Mutating a minibinder against bacterioferritin

The target was bacterioferritin from Pseudomonadota: MAMNPRVAGFLMQALSHEMSVVQQYLTQSHLCDLWGMVDHAAYFRRESAEELEHAGQLIRHMLSLGLTPNATQLAPARPGRDLREMLLLDRQLEVDAVRLYDEALRQAQRFRDDASGQLFAALLSDEQGHLNEIDRMLAELESKGKGT

The starting binder had this sequence: MSVEEIMEELKEYAKANLPKDVAEDLISYVENILKKLRKYGMSDENALAFLKHQLEWIKEFAKIYNKRKKQ

Co-folded model of the target and the binder:
């Protein structure tokens, strides 16, 4: 069945976004490990793995629609200079993801693409959870008077 | 430059500029993603472009990592 160009465009954008985020979180995981911040290194590695799983879902879905996945338009990783900056940069990525998936979901619904809509809704829910976790970590960091 | 040639350049750069375990982790990530993309029909042209982006990412990673290694 022919895919709507608007929905196809969102699938391509989403894949590029997820791959960029995987690289950023993987970079941050290694930097935290280097700094001895074991719990934060584990956090970023889990987030990297989750975003990689999102990329896999997008790839599989695109192929089921006859689209060729393309991950050639990746944003450079911006890992941050310390934990606070890392989380602020990541927060912006998660805000961008929430915005992207919200619009993608609306367009899938408008064009009655239920399968893509279900995928976008699931990814939107996951990214909202990531954003909430980042906000919790930032609030904890700003109220903290002692080290990790 | 072929996909294989740029993949080899990427591996050599990572091994030369990062600790062994870090280099192996980054290489494994790139190989895993490329395998998924190629399995489902990614063209050689797109695979080459993808690997060029990955090489640039690894070079930037190495600069940041090594600068912060002794603080």
């Amino acid at each position: 069945m022919a895919m709507n160009p608007r929905v196809a465009g969102f699938l391509m954008q989403a894949l590029s976004h997820e791959m960029s985020v995987v690289q950023q979180y993987l970079t941050q995981s290694h930097l935290c490990d280097l700094w001895g911040m074991v719990d934060h290194a584990a956090y970023f590695r889990r987030e990297s793995a989750e975003e990689l799983e999102h990329a896999g879902q997008l790839i599989r879905h695109m192929l089921s629609l006859g689209l060729t996945p393309n991950a050639t338009q990746l944003a450079p990783a911006r890992p941050g200079r310390d934990l606070r900056e890392m989380l602020l940069l990541d927060r912006q990525l998660e805000v961008d993801a929430v915005r992207l998936y919200d619009e993608a979901l609306r367009q899938a619904q408008r064009f009655r693409d239920d399968a893509s809509g279900q995928l976008f809704a699931a990814l939107l829910s996951d990214e909202q959870g990531h954003l909430n976790e980042i906000d919790r970590m930032l609030a904890e960091l700003e109220s903290k008077g002692k080290g990790t | 430059m072929s996909v294989e040639e740029i993949m080899e350049e990427l591996k050599e750069y990572a091994k030369a500029n990062l600790p062994k375990d870090v280099a192996e982790d980054l290489i494994s990530y790139v190989e895993n993603i490329l395998k998924k993309l190629r399995k489902y029909g990614m063209s050689d042209e797109n695979a080459l472009a993808f690997l060029k982006h990955q090489l640039e990412w690894i070079k930037e990673f190495a600069k940041i990592y090594n600068k912060r290694k002794k603080q």

Nothing here was measured; all structures and outcomes were computed predictions.

The first variant changed F to Q at binder position 61, in helix 3, and ranked far lower than the starting design. The phenylalanine had packed against target T27 and H30, whereas glutamine only grazed these and L31. The binder also shifted, bringing its D25 near the like-charged D33 of the target. A polar amide was probably a poor substitute for the ring's nonpolar surface.

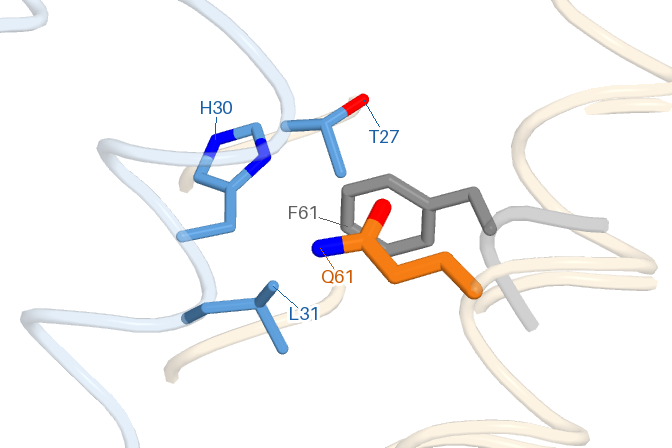
F to Q at binder position 61, with the old side chain in gray, the new one in orange and target T27, H30 and L31 in blue. Here and below, any dashes link polar atoms that lie close in one sampled model; the text follows the consensus of the predictions, so the two can differ.

Mutating R to A at position 68, further along helix 3, was computed to be favorable. Arginine had lain against target L31, W35 and R81 and hydrogen-bonded to the backbone of G80; alanine just brushed L31 and L34. Removing a positive charge near target R81 may have outweighed the lost contacts. This variant became the parent sequence.

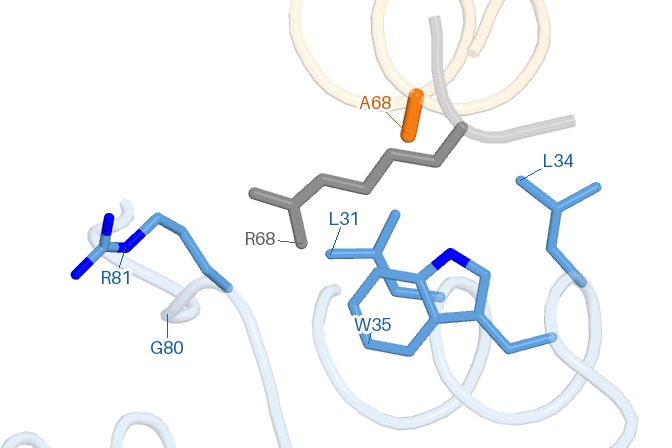
R to A at position 68, with target L31, L34, W35, G80 and R81.

Y to R at position 29, in helix 2, left the ranking about unchanged. Tyrosine had rested on target V22 and L26. Arginine kept the L26 contact and gained a hydrogen bond to target S48, but sat close to the positive R45. These effects may have canceled, and the tyrosine stayed.

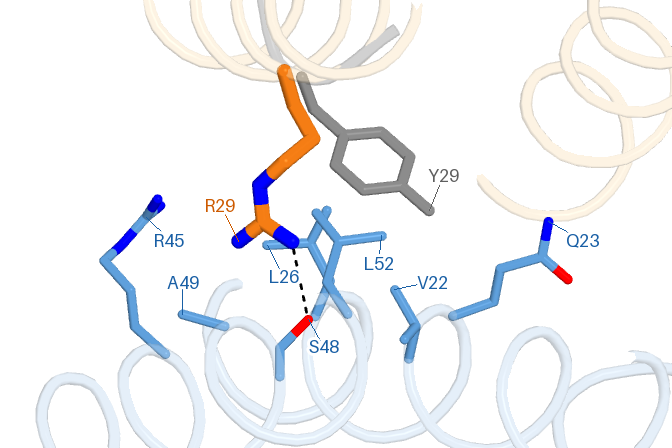
Y to R at position 29, with target V22, Q23, L26, R45, S48, A49 and L52.

With L to S at position 26, also in helix 2, the design came out behind in the prediction. The binder's leucine had packed against the target's own L26, while serine made only a faint contact with target H30. The small polar side chain presumably left that hydrophobic spot uncovered.

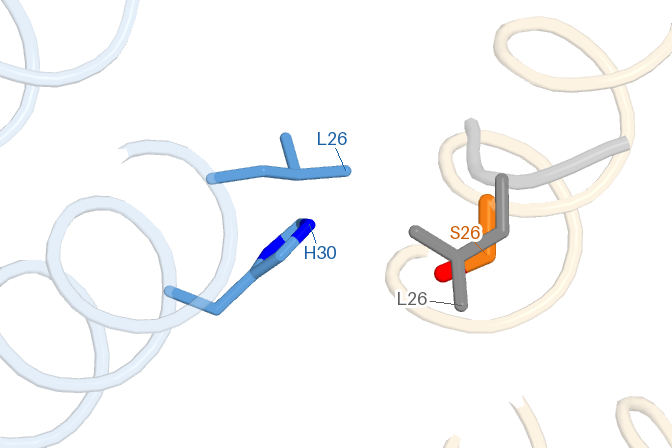
L to S at binder position 26, with target L26 and H30.

The next variant combined L to M at position 37, Y to E at position 40 and F to E at position 61. It ranked far lower, and no reliable binding arrangement was predicted. In the parent sequence, L37 had touched target I59, Y40 had packed against and hydrogen-bonded to R60, and F61 had covered T27 and H30. Trading aromatic rings for charges was a plausible cause, but the mutations could not be judged separately.

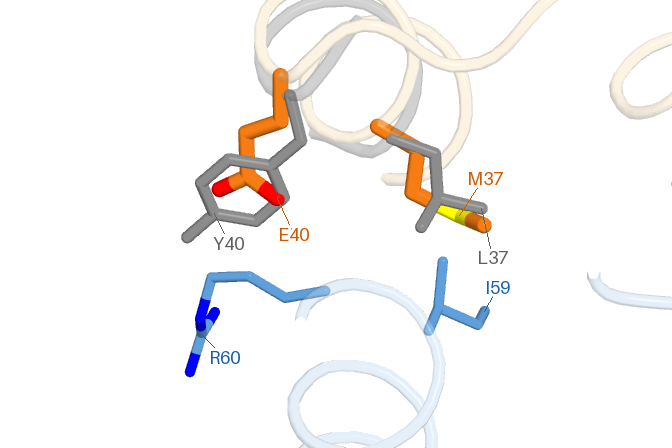
Y to E at position 40 and L to M at position 37, laid onto the earlier design's pose, with target I59 and R60.

D to P at position 25, Y to W at position 40 and K to E at position 69 were together computed to be strongly unfavorable. In helix 2, D25 had formed a hydrogen bond to target H30 and a salt bridge with R45. Proline, which also tends to disrupt helices, made neither. W40 lay against target G56, I59 and R60 without the tyrosine's hydrogen bond, and E69 touched L34 as lysine had. The lost polar bonds may have mattered, though none was tested alone here.

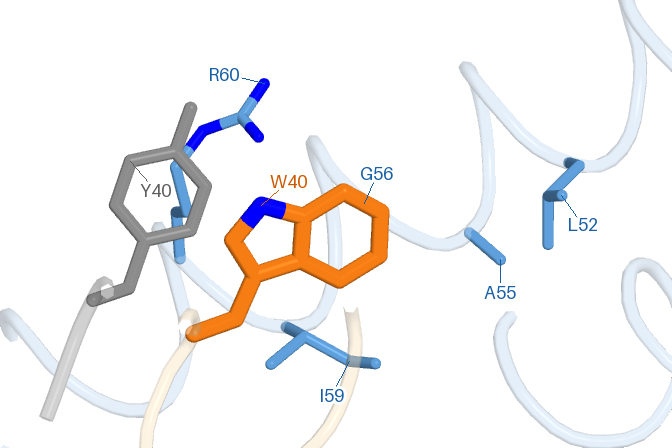
Y to W at position 40, with target L52, A55, G56, I59 and R60.

Changing F to Y at position 61 put the design far behind in the prediction. Tyrosine still packed on target T27 and H30 and even added a hydrogen bond to H30, while binder W57 lost its contact with target L26. The contacts did not readily explain so large a drop, although the result again suggested that a polar group was unwelcome here.

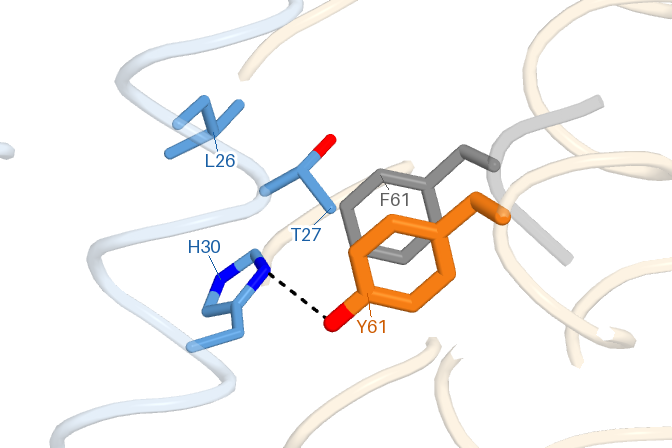
F to Y at position 61, with target L26, T27 and H30.

A variant carrying D to N at position 25, Y to F at position 65 and K to V at position 69 ranked far below the parent sequence. Asparagine preserved the hydrogen bond to target H30 but, being neutral, lost the salt bridge with R45. In helix 3, F65 kept the tyrosine's contact with H30 but not with L34, which V69 continued to touch. Either loss could have contributed.

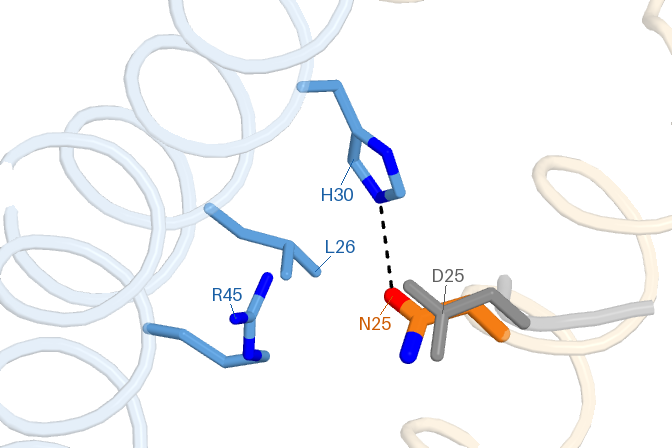
D to N at position 25, with target L26, H30 and R45.

F to M at position 61 came out about level in the prediction. Methionine packed against target T27 and H30 just as phenylalanine had. Set beside glutamine and tyrosine, this suggested that the site needed a sizable nonpolar side chain, aromatic or not. The parent sequence kept F61.

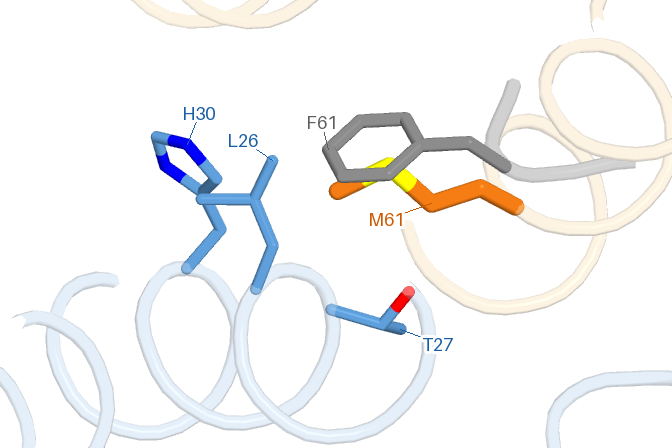
F to M at position 61, with target L26, T27 and H30.

The mutation Y to Q at position 65 was computed to be highly unfavorable. Tyrosine had spanned target H30 and L34. Glutamine reached only L34, and binder K69 lost its own contact with that leucine. The broad ring probably covered this patch in a way that a narrow, polar side chain could not.

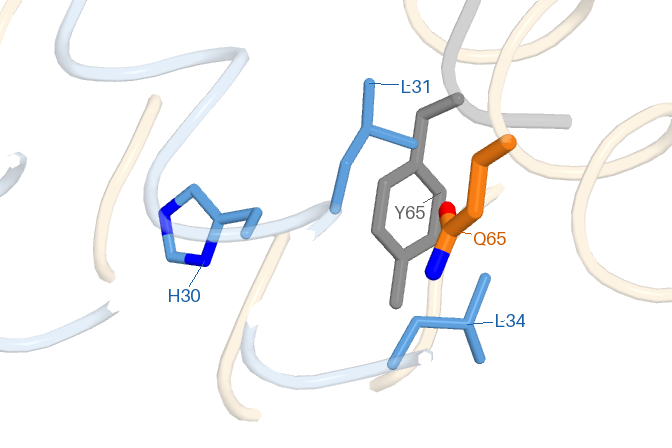
Y to Q at position 65, with target H30, L31 and L34.

Helix 3 next received Q to L at position 54, W to G at position 57 and Y to M at position 65, and the variant ranked far lower. Q54 had hydrogen-bonded to target Q23, and W57 had packed on Q23 and L26; their replacements scarcely reached Q23. M65 met target L31 instead of H30 and L34. Glycine may also have loosened the helix, but the drop could not be assigned to any one mutation.

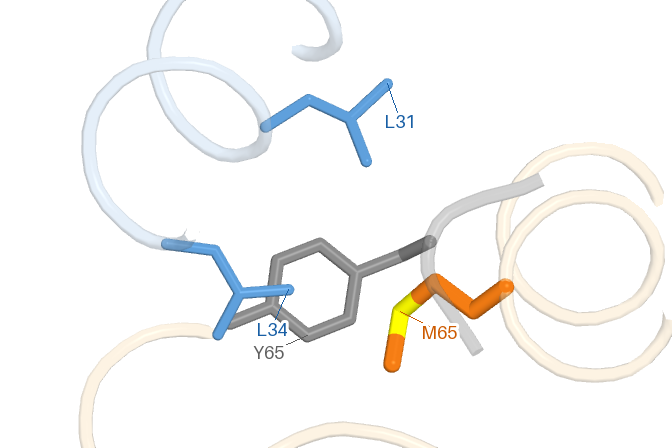
Y to M at position 65, with the old binder laid onto the new pose and target L31 and L34 shown.

On its own, D to T at position 25 came out behind in the prediction. Threonine still leaned on target H30 but lacked both the hydrogen bond to it and the salt bridge with R45. Packing alone apparently could not replace the carboxylate.

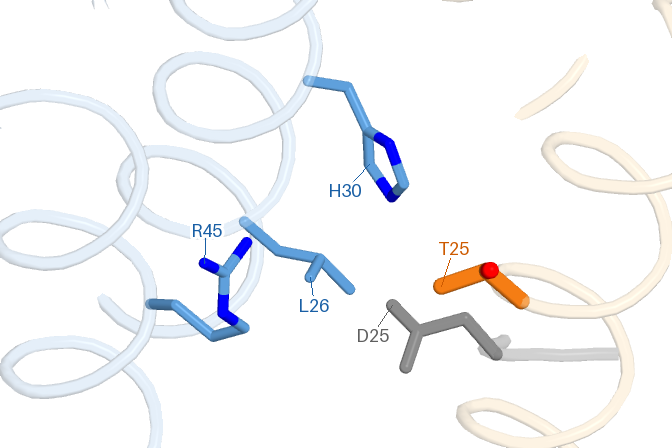
D to T at position 25, with target L26, H30 and R45.

D to L at the same position ranked far lower, and the binder could no longer be placed with confidence. Leucine offered neither a charge for target R45 nor a hydrogen-bonding group for H30. Every variant lacking this aspartate had fallen behind, consistent with a need for negative charge here.

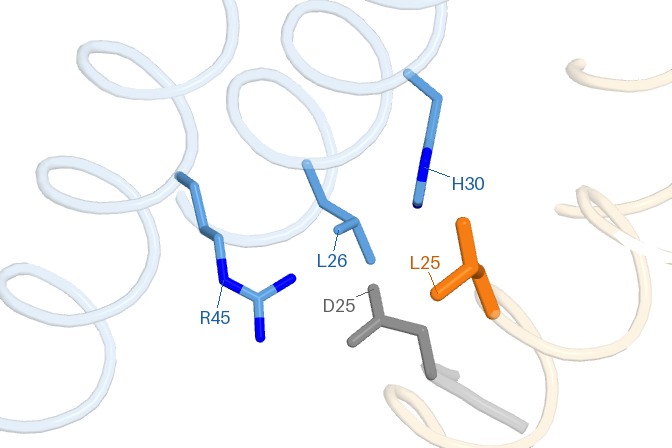
D to L at position 25, with target L26, H30 and R45.

The variant with I to A at position 64, in helix 3, ranked higher. Isoleucine had made only glancing contacts with target T27, L31, A77 and P79, and alanine kept a light touch on L31. No new contact accounted for the gain, though alanine's preference for helices may have helped. This became the parent sequence, carrying A64 and A68.

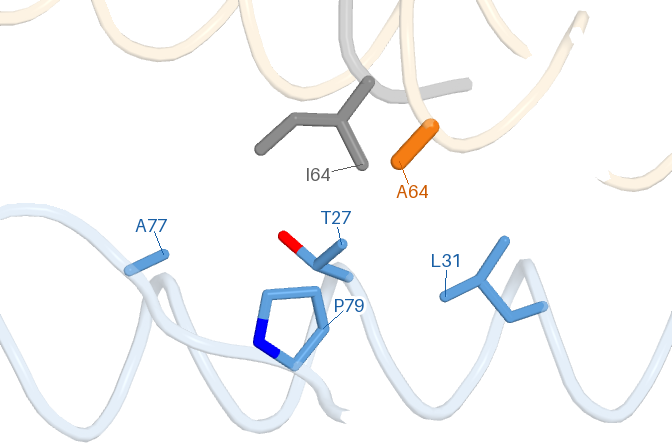
I to A at position 64, with target T27, L31, A77 and P79.

Y to F at position 40, in helix 2, was computed to be roughly neutral. In this parent sequence the tyrosine lay on target I59 and L63, and phenylalanine did the same. The hydroxyl seemed dispensable against these nonpolar residues, and the variant was not carried forward.

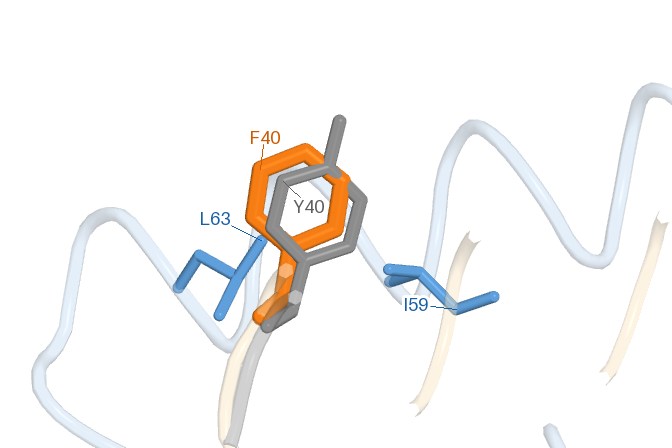
Y to F at position 40, with target I59 and L63.

Y to F at position 40 was then combined with N to D at position 46 and F to Y at position 50, and the variant came out ahead in the prediction. F40 again packed on target I59 and L63. In helix 3, D46 kept the contact with target T72 and added a hydrogen bond to N70, while Y50 stayed on A71 but left L74. Binder Y29 also gained a hydrogen bond to target Q23. Since F40 alone had been neutral, the gain probably involved position 46, position 50 or both. All three mutations entered the parent sequence.

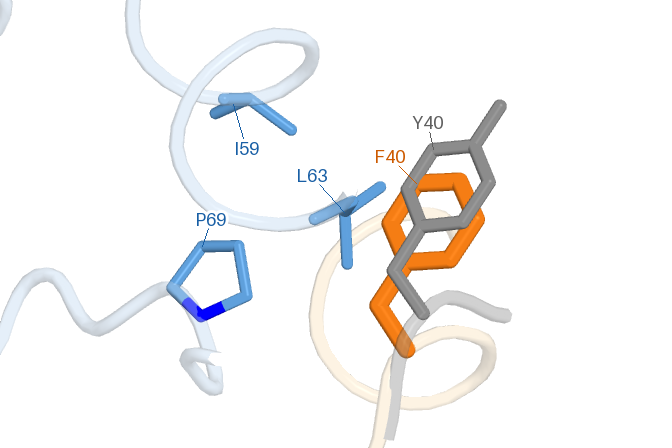
Y to F at position 40, with target I59, L63 and P69.

With V to N at position 22, in helix 2, the ranking hardly moved. Asparagine packed on target H30 like valine and added a hydrogen bond to it, whose benefit may have been offset by the cost of shedding water from the amide. The valine was retained.

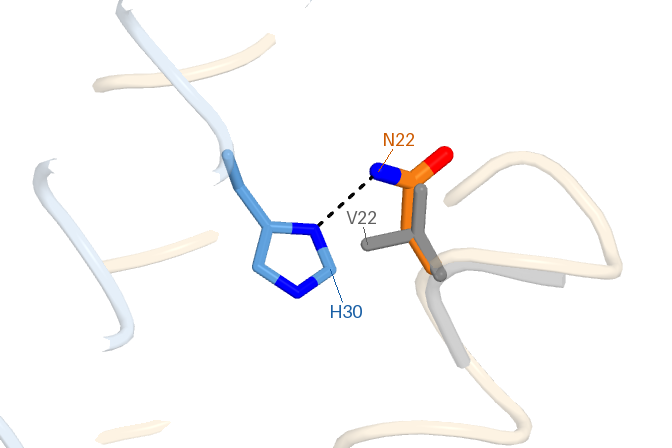
V to N at position 22, with target H30.

The best design overall carried F40, D46, Y50, A64 and A68. It ranked far higher than the start, with a confidently predicted interface: MSVEEIMEELKEYAKANLPKDVAEDLISYVENILKKLRKFGMSDEDALAYLKHQLEWIKEFAKAYNKAKKQ

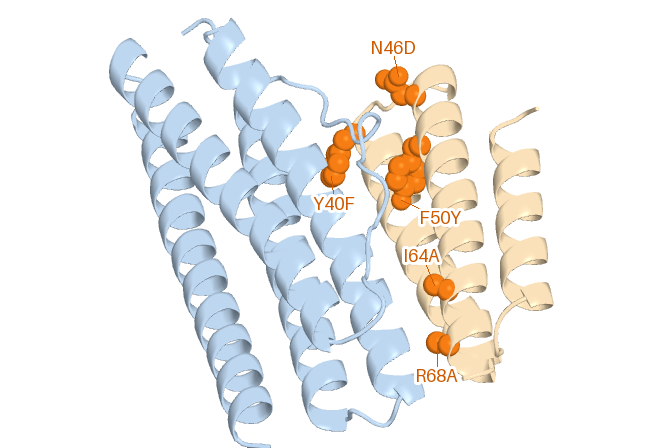
The final complex, with the target in pale blue, the binder in pale orange and the side chains that differ from the start as orange spheres.

Against this target, the predictions favored a negatively charged aspartate at binder position 25, paired with target H30 and R45, amid close packing: leucine at 26 on target L26, nonpolar phenylalanine or methionine at 61 on T27 and H30, and tyrosine at 65 across H30 and L34. Q54 and W57 held target Q23, L26 and T27, although neither was mutated alone. Either ring tried singly or retained at position 40, phenylalanine or tyrosine, suited target I59 and L63, and D46 with Y50 was favored as part of a combination beside the target's N70 to T72 loop. Alanine was preferred to the larger original residues at 64 and 68, while 22 and 29 tolerated the substitutions tried. The predictions argued against removing the charge at 25, putting a small polar residue at 26, introducing polar groups at 61 or giving up the ring at 65, and an extra hydrogen bond did not by itself raise the ranking.